Researcher: The target is a PH domain-containing protein from Viridiplantae: MASFWRAVMGSSTEPDALADGVEFWSNPERGGWLTKQGEYIKTWRRRWFVLKQGKLFWFKDHVVNRSSVPRGVIPVATCLTVKGAEDVINRQFAFELSTHRETMYFIADSEKEKEEWINSIGRSIVQHSRSITEREVVDYDSARVAEASRDQ

The starting minibinder is: ESLAERLAELLRKYGVKVYRVSEDSKGYISISTDQGIVFVLDGDFVLAAKSRKSAEKFEKVVRDVQ

Here is the predicted structure of the unmutated complex.
Amino acid sequence: MASFWRAVMGSSTEPDALADGVEFWSNPERGGWLTKQGEYIKTWRRRWFVLKQGKLFWFKDHVVNRSSVPRGVIPVATCLTVKGAEDVINRQFAFELSTHRETMYFIADSEKEKEEWINSIGRSIVQHSRSITEREVVDYDSARVAEASRDQ
Amino acid sequence: ESLAERLAELLRKYGVKVYRVSEDSKGYISISTDQGIVFVLDGDFVLAAKSRKSAEKFEKVVRDVQ
């Protein structure tokens, strides 16, 4: 069931990365509620977020176990910046997370929670963006990747 | 003087209160402040700022340390 959900979400880049052993249900680096702006429908939804092993997952419910299916995932290696955004979107405790393609907005429940999320995500970005990219490019140069992605 | 110490000194000069400076054997630097955290690894900086104004201060510090 989790594999099917990932495959349904999985015109996304994430099904294989999720299947490769990030155990989001145990010992997360950080877990908690955030309100996130939707990507396709620009409404605000409260989601349970889990940061682990360079990925930020979110779920409808805070009870997260092995069978839980994420509503989405952000690999932190794709992120460039994380910073407060209260003045940007005029919402208390707001922060932003930016990639090359988009800026995503979040609202925390308090100033302390906002700051702790910003700090935890920033730490994860610096720990994962360089080494993962460089090492995954080496693995990515296997025969399958060379045929699928080399048109760049 | 280490990069971590130079960053901390510049942060203080810009009015940022530095709580902790750490550097591990892999060269991972983390500087915790009242305005956020400056992370450095392999010459790359990640500025986890509490506000856009704090981010602007951190950017000046990164520019000046180089």

Modeller: All structures and binding outcomes here are computed predictions, not measurements.

Researcher: The first variant changes binder strands 3 and 4 with L41A and A49Y. Before I order it, is it predicted to hurt binding?

Modeller: The starting binder has no reliable placement on the target, so its contacts are unknown. Yes, predicted binding suffers. The variant cannot be placed either, and neither replacement can be blamed alone. The start remains the template, the best design so far.

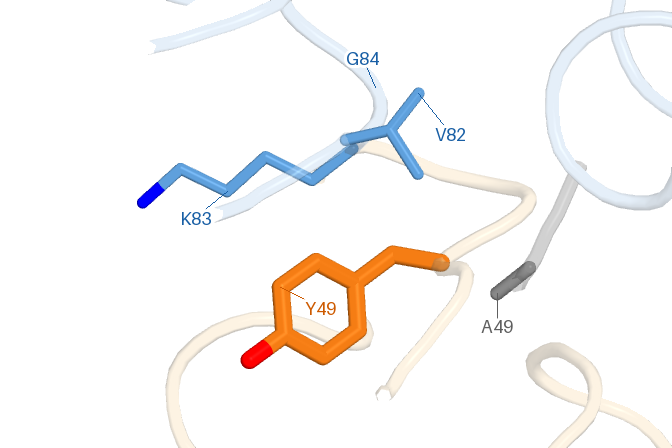
A49Y is shown near target Val82, Lys83 and Gly84, with the old side chain gray, the new orange and target residues blue. Throughout, dashed lines are the polar contacts of just the one model drawn; the text follows the consensus of the predictions, so the two can differ.

Researcher: Does A49E alone bind less well than the template in the model?

Modeller: Yes, less well, with no dependable contacts to explain why. Ala49 stays.

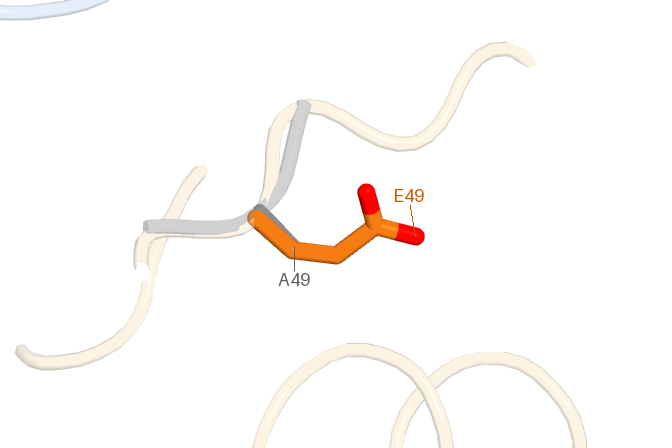
A49E is shown in an overlay, with no target residue close enough to draw.

Researcher: Would one anticipate weaker binding from F39D in strand 3 plus D42Q in a loop?

Modeller: Yes, weaker binding is anticipated. The placement remains uncertain, and the two effects cannot be separated.

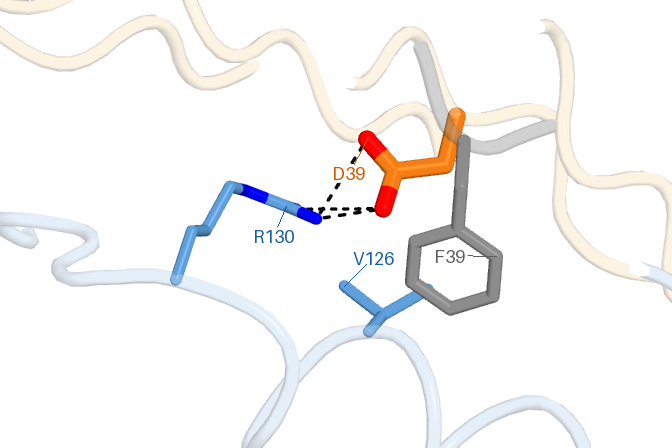
F39D is overlaid near target Val126 and Arg130.

Researcher: Does F39Y improve predicted binding?

Modeller: No, it makes it worse. Tyrosine adds only a hydroxyl, and without a trustworthy complex the cost is unexplained.

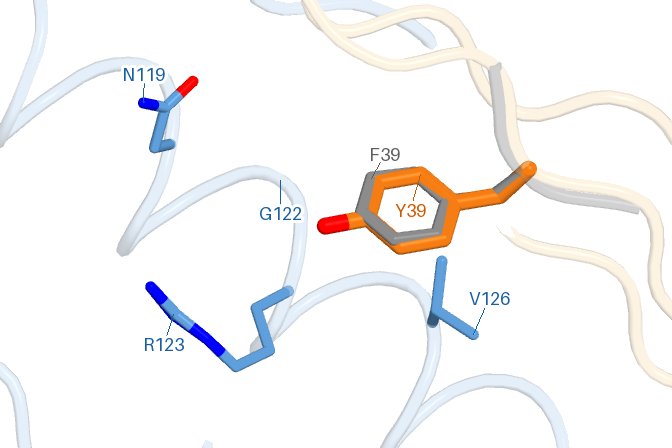
F39Y is overlaid near target Asn119, Gly122, Arg123 and Val126.

Researcher: Is A55Y, in binder helix 2, harmful or helpful to the modelled complex?

Modeller: Helpful, and this variant becomes the template. The binder now has a credible placement, with Tyr55 against target Thr81 and Lys83. The ring probably reaches a strand surface that alanine is too short to cover.

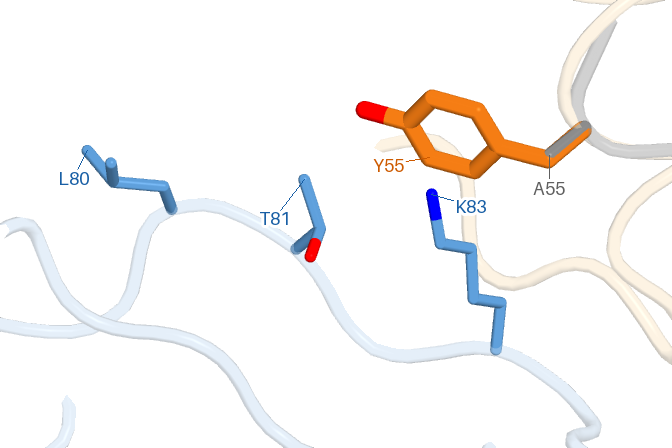
A55Y is overlaid near target Leu80, Thr81 and Lys83.

Researcher: Binder Asp44, in strand 4, only grazes target Val126, Ser129 and Arg130. Before D44R goes on the order sheet, is it expected to hurt?

Modeller: No, predicted binding improves greatly, and D44R joins the template. Arg44 hydrogen-bonds to the backbone of target Val126 and Ser129 and rests against Ser129. Arginine's long reach and hydrogen-bond donors likely suit the exposed carbonyls where the target helix ends.

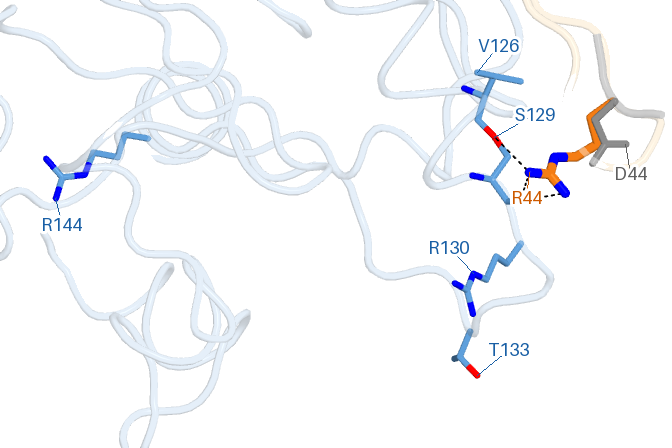
D44R is shown with target Val126, Ser129 and Arg130.

Researcher: Binder Phe39 lies against target Gly122, Arg123 and Val126, and Tyr55 against Thr81 and Lys83. Is a variant with F39V and Y55L predicted to bind less well?

Modeller: Yes, far less well, and its placement becomes unreliable. Removing two rings probably sacrifices packing, though neither effect is isolated.

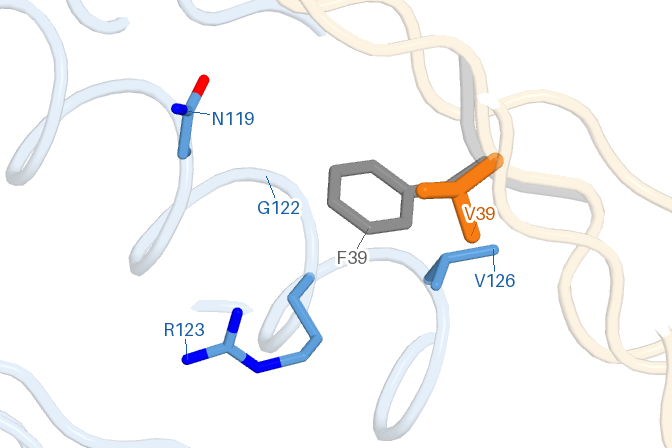
F39V is overlaid near target Asn119, Gly122, Arg123 and Val126.

Researcher: Binder Tyr28, in strand 2, touches target Val126. Would one anticipate weaker binding from Y28F paired with Y55L?

Modeller: Yes, much weaker binding is anticipated, again without a settled placement. Suspicion falls on Y55L, which both variants share, but it never appears alone.

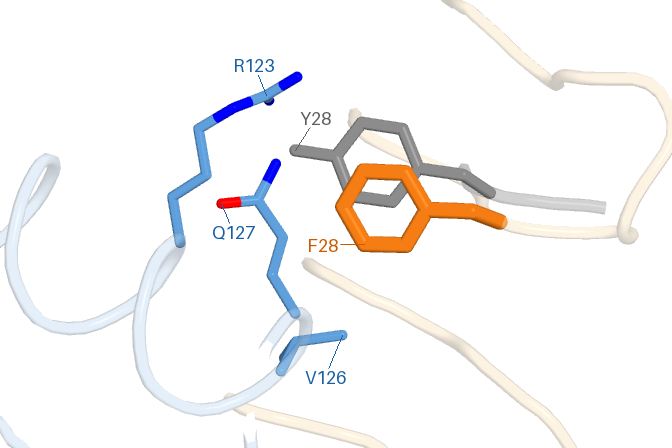
Y28F is shown with target Arg123, Val126 and Gln127.

Researcher: Binder Ala48, in strand 4, sits against target Ile118. Does A48W improve modelled binding?

Modeller: No, it makes it far worse, leaving no dependable complex. Tryptophan is probably too bulky for a spot so near the target helix.

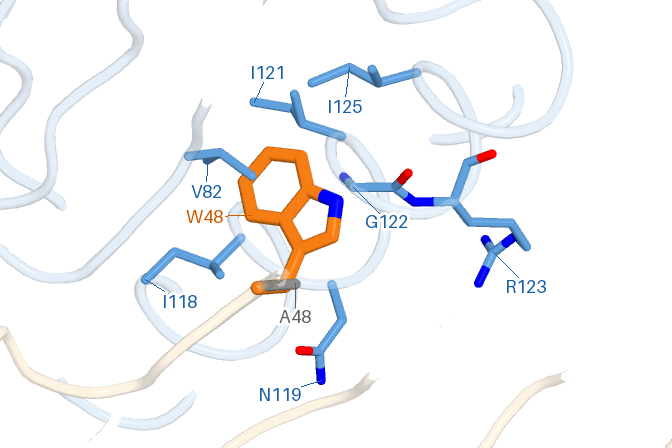
A48W is overlaid near target Val82, Ile118, Gly122 and Ile125.

Researcher: Binder Arg44 hydrogen-bonds to the backbone of target Val126 and Ser129. Is R44S harmful or helpful?

Modeller: Harmful, in the prediction, so Arg44 stays. Serine merely brushes those two residues. Like aspartate, it seems too short to make the same bonds.

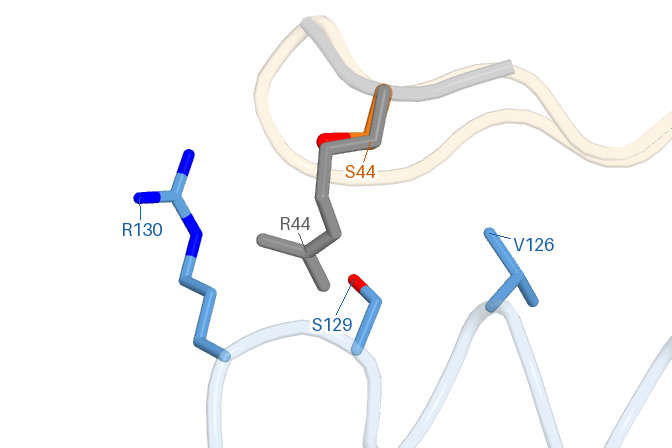
R44S is shown with target Val126, Ser129 and Arg130.

Researcher: Binder Leu41 makes only faint contact with target Val126 and Gln127. Before I order L41I, does it hurt predicted binding?

Modeller: Yes, severely. Ile41 packs against target Val126 and Arg130, but binder Arg44 loses its bond to Val126, and binder Ala48 loses contact with target Ile118. Isoleucine branches next to the backbone, which may shift how the sheet sits.

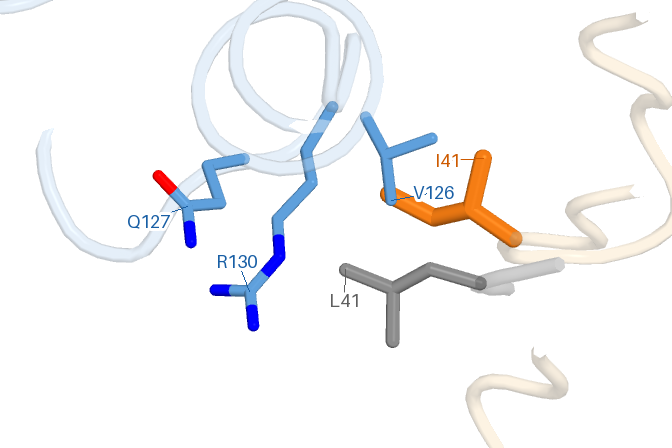
L41I is shown with target Val126, Gln127 and Arg130.

Researcher: Binder Ile37, in strand 3, touches target Asn119. Binder loop residue Lys50 packs and forms a salt bridge with target Glu115, while its backbone hydrogen-bonds to target Lys114. Do I37T and K50Y together improve predicted binding?

Modeller: Yes, and both enter the template. Thr37 and Tyr50 each hydrogen-bond to target Asn119. Tyr50 keeps the backbone bond and lies across target Glu115, Ile118 and Asn119. These gains plausibly outweigh the lost salt bridge, though the credit belongs to the pair.

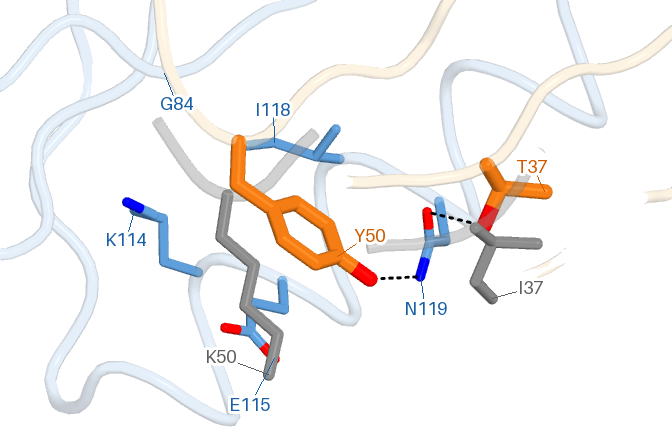
K50Y and I37T are shown with target Lys114, Glu115, Ile118 and Asn119.

Researcher: Binder Leu41 still skims target Val126 and Gln127. Is L41Y harmful or helpful to the modelled complex?

Modeller: Neither; it is roughly neutral, so Leu41 stays. Tyr41 grazes target Val126 and Arg130, and binder Tyr28 gains contact with target Gln127. Given the isoleucine result, shape seems to matter more here than size.

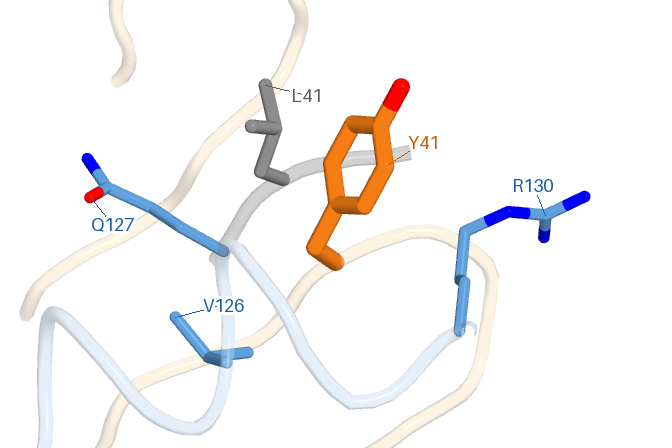
L41Y is shown with target Val126, Gln127 and Arg130.

Researcher: Returning to binder Ala48, against target Ile118, is the A48M variant predicted to bind less well than the template?

Modeller: Yes, far less well. Met48 touches target Ile118 and Gly122, and target Arg130 gains a salt bridge with binder Asp24 and contact with binder Tyr28. However, binder Arg44 loses both backbone bonds, and binder Phe39 loses a contact with target Asn119. As with tryptophan, extra bulk probably displaces the sheet.

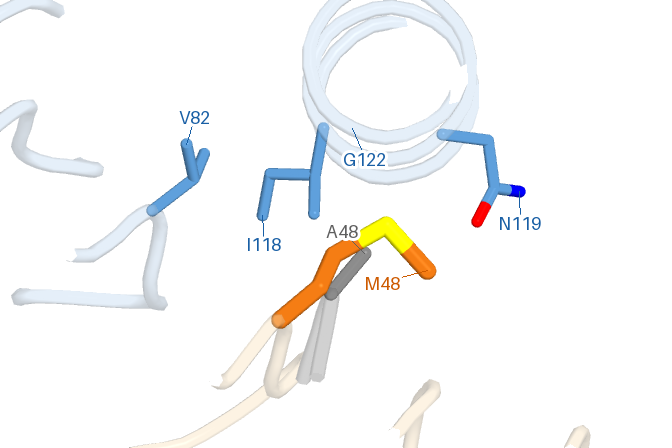
A48M is shown with target Val82, Ile118, Asn119 and Gly122.

Researcher: Binder Thr37 hydrogen-bonds to target Asn119. Would one anticipate weaker binding from T37R?

Modeller: No, comparable binding is anticipated, and the template is unchanged. Arg37 rests against target Asn119, near the like charge of target Arg123, while binder Phe39 loses its Asn119 contact. The threonine hydrogen bond therefore seems dispensable.

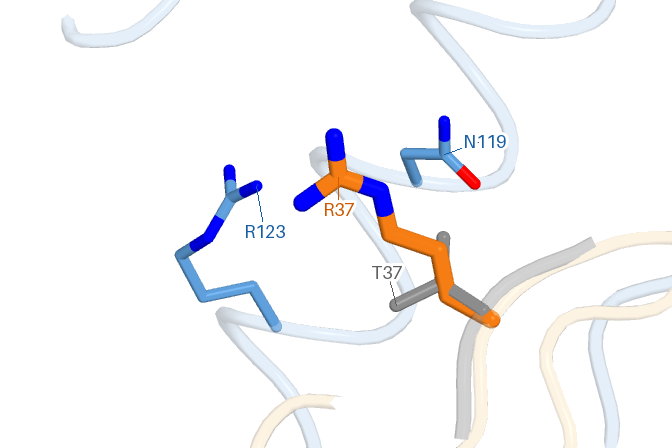
T37R is shown with target Asn119 and Arg123.

Researcher: Binder Phe39 covers target Asn119, Gly122, Arg123 and Val126. Does F39L improve predicted binding?

Modeller: No, it is roughly neutral, and Phe39 stays. Leucine keeps all those contacts except Asn119, suggesting that a sizeable nonpolar side chain suffices without a ring.

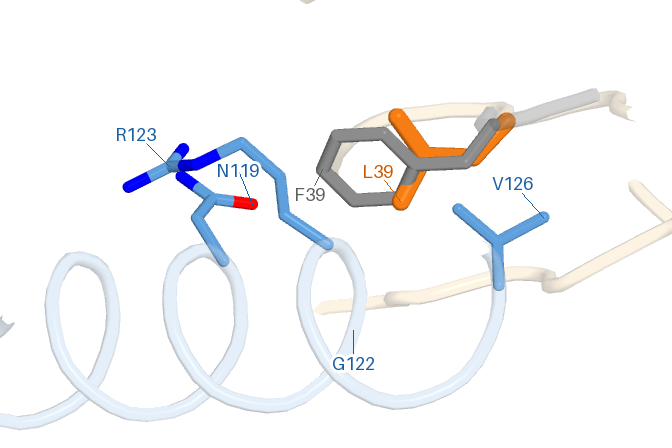
F39L is shown with target Asn119, Gly122, Arg123 and Val126.

Researcher: Which design is best overall?

Modeller: The one carrying I37T, D44R, K50Y and A55Y, predicted to bind far better than the start, with a confidently modelled interface: ESLAERLAELLRKYGVKVYRVSEDSKGYISISTDQGTVFVLDGRFVLAAYSRKSYEKFEKVVRDVQ

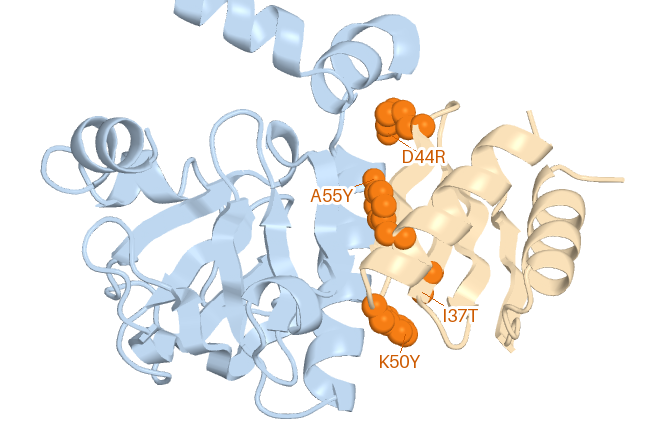
The final complex is shown with the target pale blue, the binder pale orange and side chains that differ from the start as orange spheres.

Researcher: What does this target want from a binder?

Modeller: The predictions favor a sheet lying close against the target helix. Binder Ala48 meets target Ile118, phenylalanine or leucine at 39 covers target Gly122, Arg123 and Val126, and binder Tyr28 and Val46 add packing around Val126. Binder Ala49 makes a backbone-to-backbone hydrogen bond with target Gly84.

Around that core, they favor arginine at 44 to reach the target backbone and tyrosine at 55 over target Thr81 and Lys83. Tyrosine at 50 and threonine at 37 are favored as a pair around target Asn119, although 37 also accepts arginine.

They disfavor bulk at 48, isoleucine at 41 and short polar side chains at 44. With less structural support, they also argue against glutamate at 49, tyrosine at 39 and, tentatively, leucine at 55.